# Redesigning a minibinder for a Mor transcription activator family protein

The target, a Mor transcription activator family protein: MTLDKLTMEQLHGSQLEIAEVIGIEAYRKLVASYGGSSIYISKADSVMNGLRDAEIFRRFDGSNYLELAHAFNLAENTIRDIIYRQSTDREAHQMTFF

The starting minibinder: SLSAEERREFRQMALRFAEMLEHIIQIFREGHAENTKSLAREERRLKREGASGAEVEAVRAQRPRAATLYKRYMRDFRRRLRGARALARALA

Backbone model:
Amino acid sequence: MTLDKLTMEQLHGSQLEIAEVIGIEAYRKLVASYGGSSIYISKADSVMNGLRDAEIFRRFDGSNYLELAHAFNLAENTIRDIIYRQSTDREAHQMTFF
Amino acid sequence: SLSAEERREFRQMALRFAEMLEHIIQIFREGHAENTKSLAREERRLKREGASGAEVEAVRAQRPRAATLYKRYMRDFRRRLRGARALARALA
């Protein structure tokens, strides 16, 4: 019912795993602060990566891989992968929009 | 292309996410330290009370498991934190 009554036996998956790491007391604090933060972090991270990838693609001039790698603190191969996926995703979207 | 307003909004989202990650890292660090102490106390208590070797080992085994998972979570959080900060800088 309330967070004060939350026990290890009620937790599953990543929730249980986090509680095993930090203890049930700290887990209750985490939930009180962020409402089950591992789930929220995962969704927020997905949104942040999407924004990052879109900005990388927007700045790409056809050859500036290293500049982008430095600006976004990523390996150059990661930049190349992002640009390829963004190009493929954009083409797929265009094909599905009639 | 993003308007100046949209860039500012997305930058603020990245900064708020970074602040959340910093706080989560703090909660994990403090919680893991206390949990490690708690598991050590439980192991000593079980030994004093004459618990079976299997019972004592079950508690003892939780510490290295927690430590391994802790390192993985912290590496992941720190990576995400660096990413959020890089995005905020890029949108400045």

Every structure and binding effect here is computed, and none has been observed in an experiment.

## The surface around target Y34, M48 and F72

We begin with I24Y, which leaves predicted binding about where it was. Position 24 lies in the binder's first helix, where isoleucine rests against target L30, Y34 and I41. Tyrosine keeps the same neighbors, and binder F28 and H32 pick up contact with target V21. This largely hydrophobic patch seems to accept either a branched or an aromatic side chain. The starting design remains our template, the design to which mutations are added and against which they are judged.

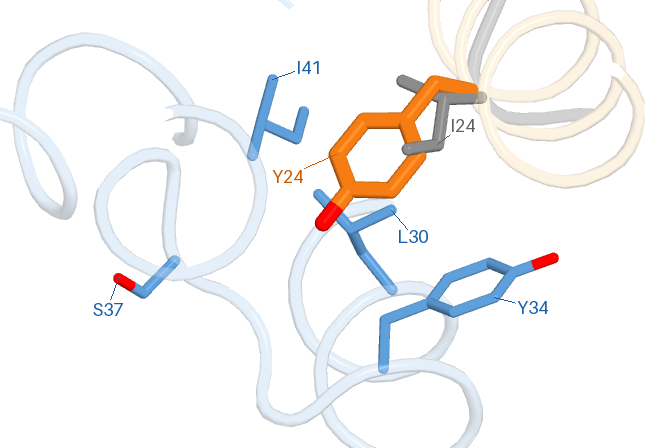
I24Y beside target L30, Y34, S37 and I41, with the old side chain in gray, the new one in orange and target residues in blue. Each close-up shows one of several predicted models, with close polar atoms joined by dashes; the text follows the consensus of the predictions, so the two can differ.

A14I, on the same helix, also makes no real difference to computed binding. Alanine only grazes target M48, while isoleucine sits firmly against it. But binder M13 loses its own contact with M48, so we may just be trading one contact for another. We keep the alanine.

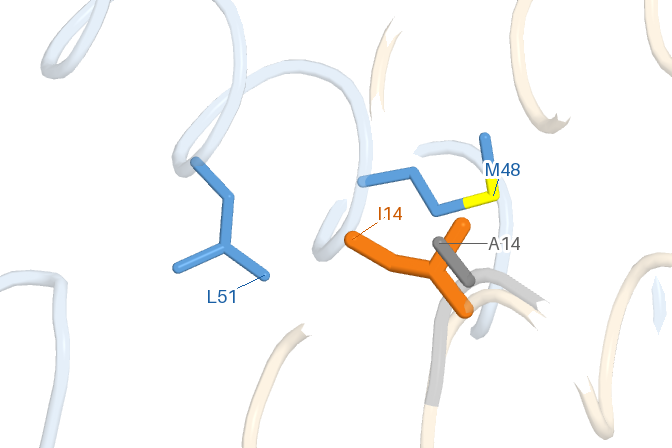
A14I with target M48 and L51.

Now take I24Y+A86I, a pair that is predicted to strengthen binding. Y24 makes the same contacts as before. In the second helix, A86 touches target F72, and the larger isoleucine reaches both F72 and N73. Since I24Y alone was neutral, adding A86I makes the difference, at least with Y24 present, plausibly by covering more of the F72 ring. This mutant becomes the template.

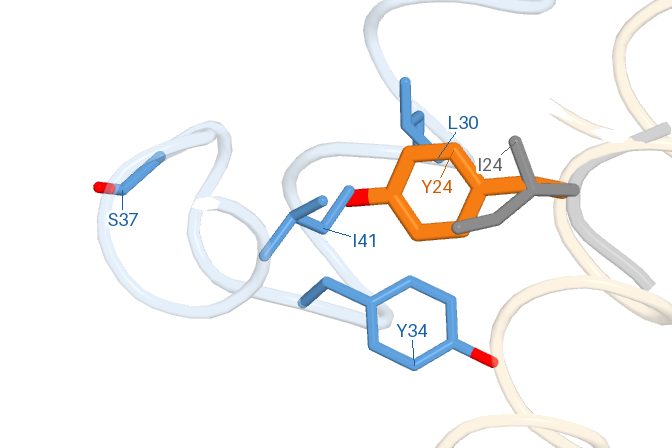
The I24Y mutation of the pair, with target L30, Y34, S37 and I41.

## Target Y34 and the helix bearing E17 and V21

With H23Y+Y73K, computed binding goes down. Binder H23 hydrogen-bonds to target Y34. Tyrosine there bonds to target S33 instead, while touching L30, S33 and Y34. On the second helix, binder Y73 hydrogen-bonds to target E17 and lies against E17 and I18, whereas lysine hardly reaches either. That lost contact is a possible cause, but this mutant alone cannot separate the two mutations. We keep neither.

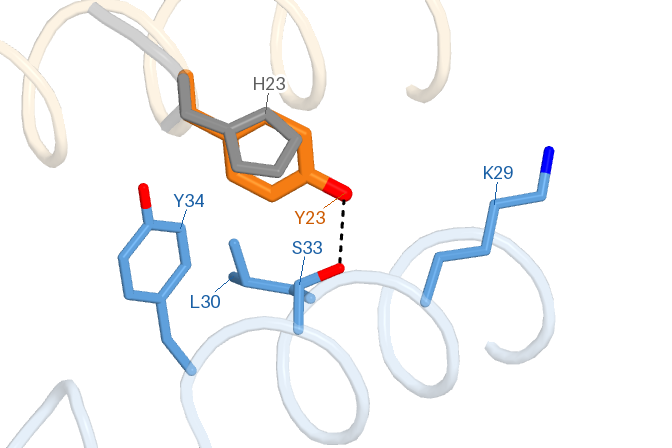
H23Y with target K29, L30, S33 and Y34.

Y73F has little effect on predicted binding. Removing the hydroxyl removes the hydrogen bond to target E17, yet the ring stays against E17 and I18 and also meets V21. That suggests the hydrogen bond is dispensable as long as the ring remains. The template keeps its tyrosine.

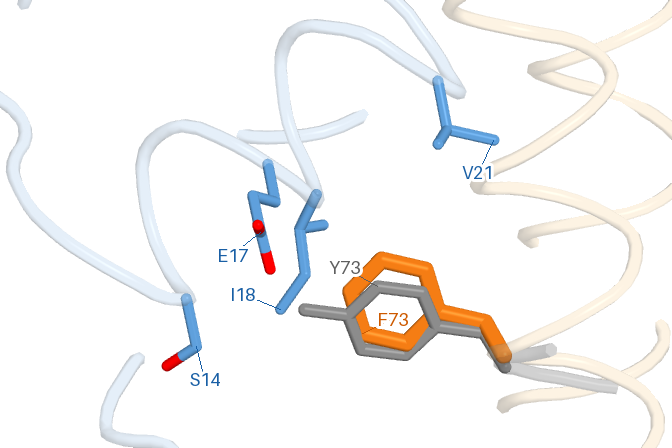
Y73F with target S14, E17, I18 and V21.

Y73K on its own is predicted to weaken binding. You might expect lysine to suit a neighboring glutamate, and this time it does form a salt bridge with target E17. But the ring's close fit against E17 and I18 is gone, and an exposed charge pair appears to be poor compensation. We drop this mutation, which could also account for the decline with H23Y+Y73K.

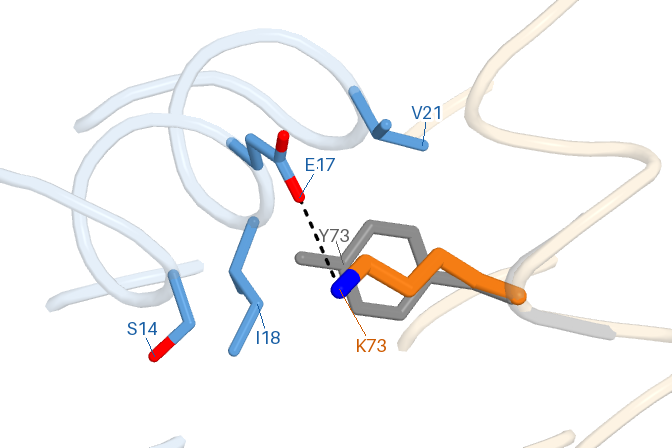
Y73K with target S14, E17, I18 and V21.

For Y70F, computed binding holds steady. Both rings lean on target V21 from the binder's second helix, and a valine side chain offers a hydroxyl no partner. The template is unchanged.

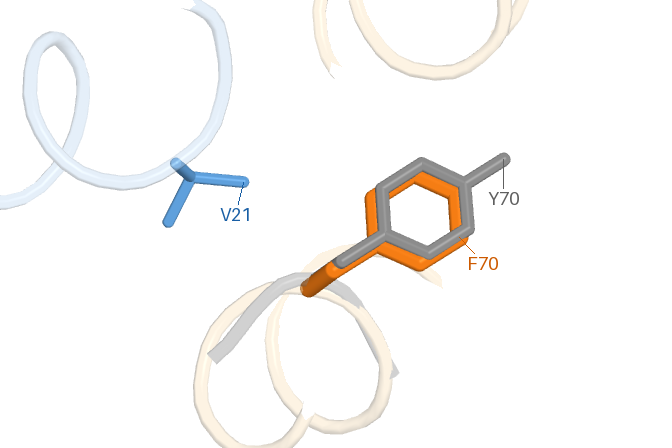
Y70F with target V21.

## Target L51 and F72, and the patch around V21 and I22

F10L+I86R is predicted to weaken binding sharply. In the first helix, leucine retains the contact that phenylalanine makes with target L51. At position 86, arginine still touches target F72 and N73 and adds a hydrogen bond to the backbone of A71. The contacts alone do not explain such a loss. A long, charged side chain may suit the F72 surface poorly, but neither mutation is tested separately, so we cannot assign blame. Both are set aside.

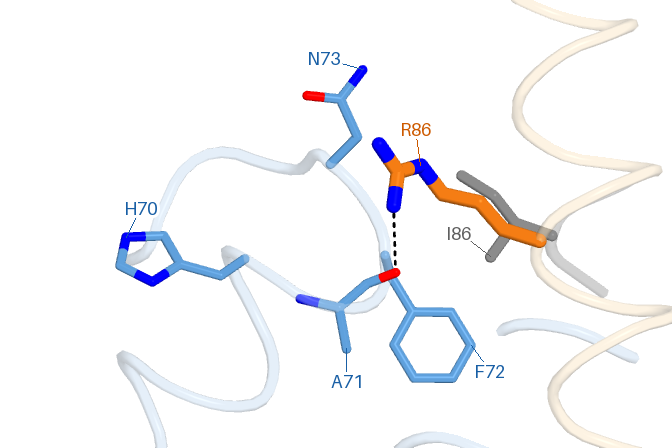
I86R with target H70, A71, F72 and N73.

With L69Q, computed binding goes up. Leucine in the second helix lies against target E17 and V21, and glutamine only brushes them. Elsewhere, binder I27 gains target A26 and binder Y73 gains V21. Meanwhile, binder F28 and H32 no longer rest on V21, and binder R65 loses its salt bridge to target E20. This mixed ledger gives no clear explanation, though a polar side chain may be more comfortable beside the acidic E17. L69Q joins the template.

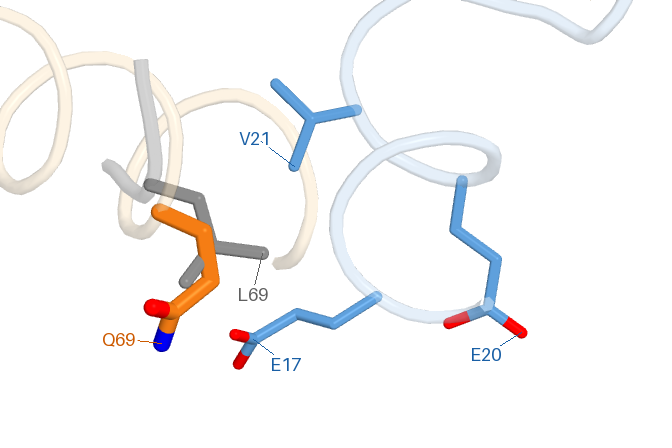
L69Q with target E17, E20 and V21.

G31Y sends computed binding steeply down. Glycine in the first helix sits just within reach of target I22 and A26, and tyrosine presses against both. Yet other contacts disappear: binder M20 with target Y34, binder I27 with target A26, and binder Y73 with target V21. A reasonable inference is that there is too little room here, and the ring disturbs the surrounding fit. Glycine stays.

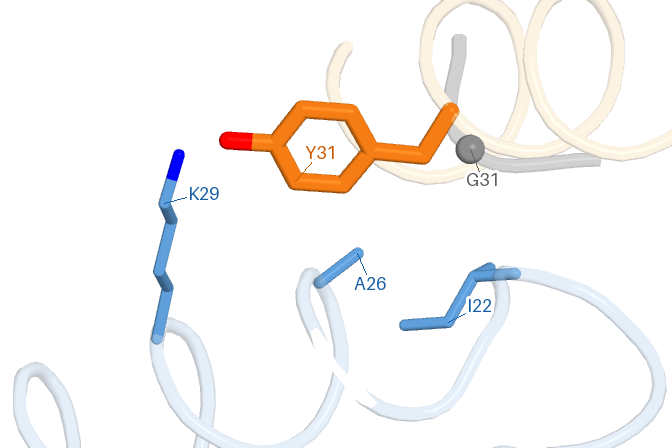
G31Y with target I22, A26 and K29.

Y73G brings a large predicted loss of binding too. Tyrosine covers target E17, I18 and V21 and hydrogen-bonds to E17, while glycine makes no lasting contact with the target. Binder F28 also shifts from I18 to V21. Together with the phenylalanine and lysine mutants, this points to the ring as the useful feature, although glycine may also loosen the helix. We retain Y73.

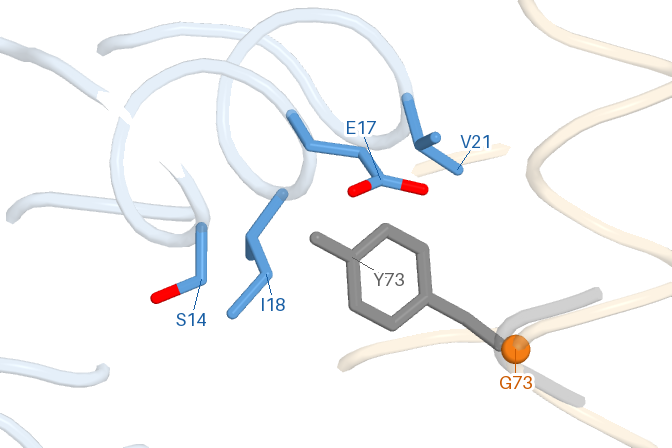
Y73G with target S14, E17, I18 and V21.

## The binder's two helices, from target E17 to F72

A90V, near the end of the second helix, leaves computed binding essentially unchanged. Both residues touch target F72 and hydrogen-bond through their backbone to target R59. A backbone bond needs no particular side chain, which may explain the tolerance. The template keeps A90.

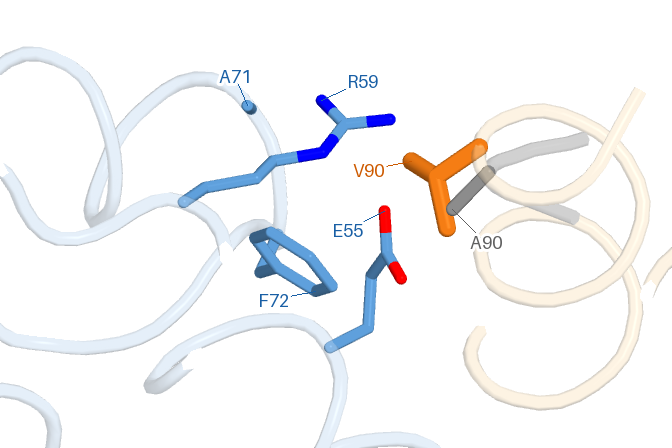
A90V with target E55, R59, A71 and F72.

For G31Y+Y73F, the prediction is much weaker binding. Y31 again lies against target I22 and A26, and binder I27 again loses A26. F73 keeps the contacts with target E17, I18 and V21, minus the hydrogen bond. G31Y alone produces a large drop, so it is the likely cause here. We discard the pair.

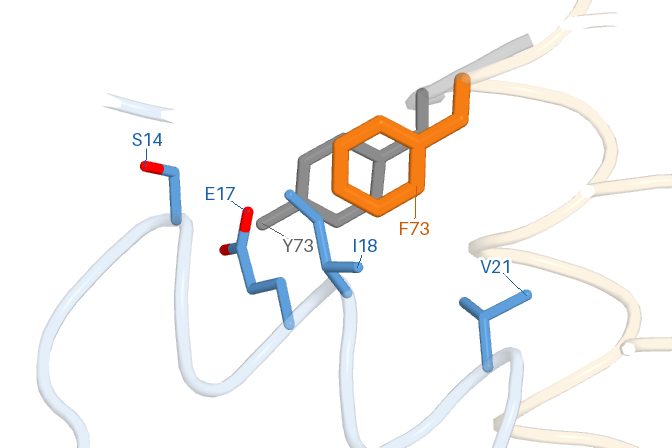
The Y73F mutation of the pair, with target S14, E17, I18 and V21.

L87F is predicted to weaken binding. Leucine in the second helix nestles among target M48, L51 and R52, and phenylalanine meets the same residues. Nearby, contact with M48 passes from binder M13 to A14. The contacts say little about why, but a rigid ring may fit this spot less well than leucine. L87 remains.

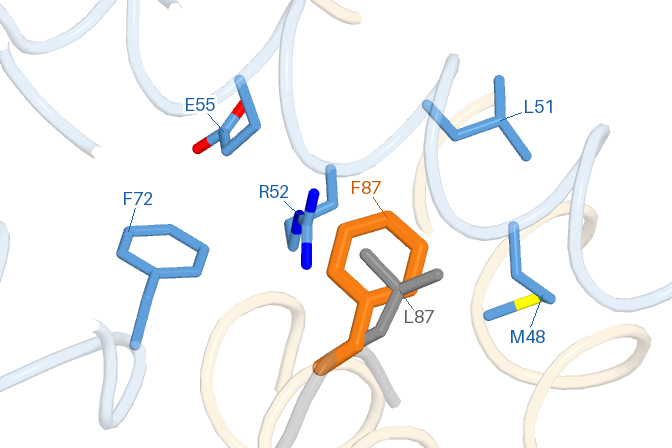
L87F with target M48, L51, R52, E55 and F72.

Y73F, now in the template containing Q69, again makes no appreciable difference to computed binding. The hydrogen bond to target E17 goes, while the ring still covers E17, I18 and V21. Our earlier reading holds in this second background, and so does the template.

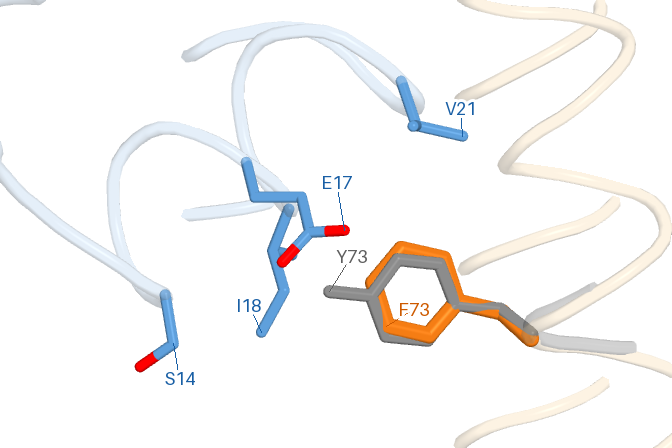
Y73F with target S14, E17, I18 and V21.

With G31Y+A90V, computed binding falls a long way. V90 preserves the backbone bond to target R59 and the contact with F72, and now also leans on R59. Y31 presses on target I22 and A26, while binder I27, N35 and Y73 lose target A26, G23 and V21, respectively. The single mutants point to G31Y as the cause, and neither mutation is carried forward.

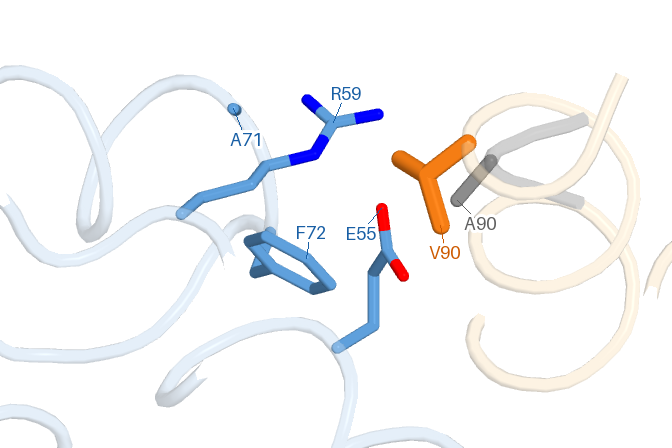
A90V with target E55, R59, A71 and F72.

F10Q is predicted to strengthen binding. Glutamine takes over phenylalanine's contact with target L51, and binder M13 now reaches L51 too. Perhaps the slimmer side chain makes room for M13, while its polar tip suits a site near charged residues. Evidently position 10 does not require a ring, though we still cannot say what F10L would do alone. This mutant becomes the template.

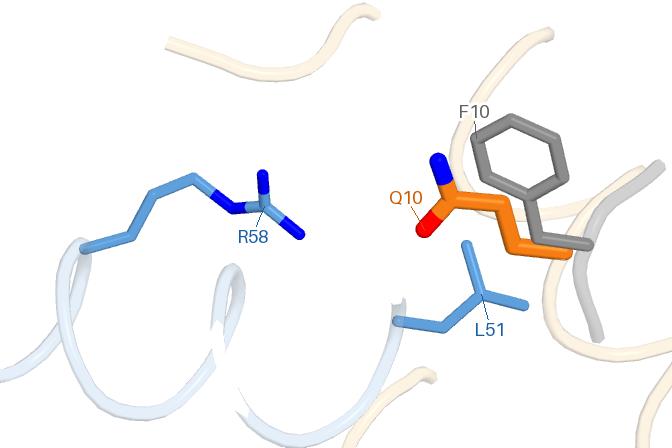
F10Q with target L51 and R58.

## The whole interface

The best design carries F10Q+I24Y+L69Q+A86I. It is predicted to bind far more strongly than the starting design, and its interface is modelled with confidence.

Its sequence: SLSAEERREQRQMALRFAEMLEHYIQIFREGHAENTKSLAREERRLKREGASGAEVEAVRAQRPRAATQYKRYMRDFRRRLRGARILARALA

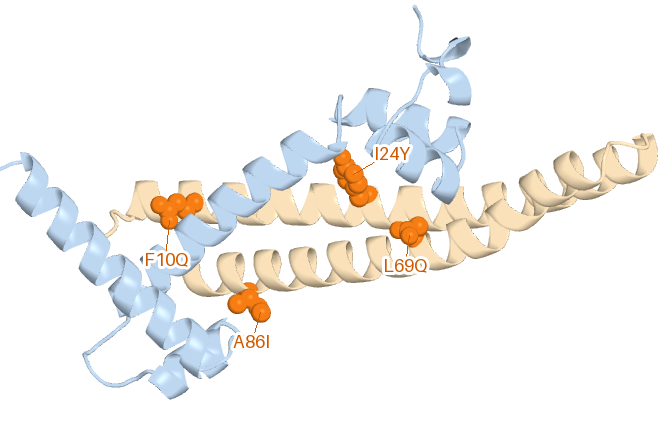
The complete complex, with the target in pale blue, the binder in pale orange and the side chains that differ from the start as orange spheres.

So what does this target want? The predictions favor an aromatic ring at binder position 73, either tyrosine or phenylalanine, over target E17, I18 and V21. They favor leucine at 87 against target M48, L51 and R52, and isoleucine over alanine at 86 against target F72. Glutamine is preferred to the original hydrophobic residues at 10 and 69, and glycine to tyrosine at 31. Positions 14, 24, 70 and 90 tolerate the alternatives we tried.

Other modelled contacts were never tested individually. Binder F17, M20, I27 and F28 supply hydrophobic surface, H23, H32 and N35 form hydrogen bonds, and R7, R72 and R80 pair with target E55, E17 and D45, respectively.

The predictions argue against a bulky ring at 31 or 87, against trading the ring at 73 for lysine or glycine, and against the combination F10L+I86R. Above all, they favor side chains that fit the space available, since an added contact or salt bridge can accompany weaker computed binding.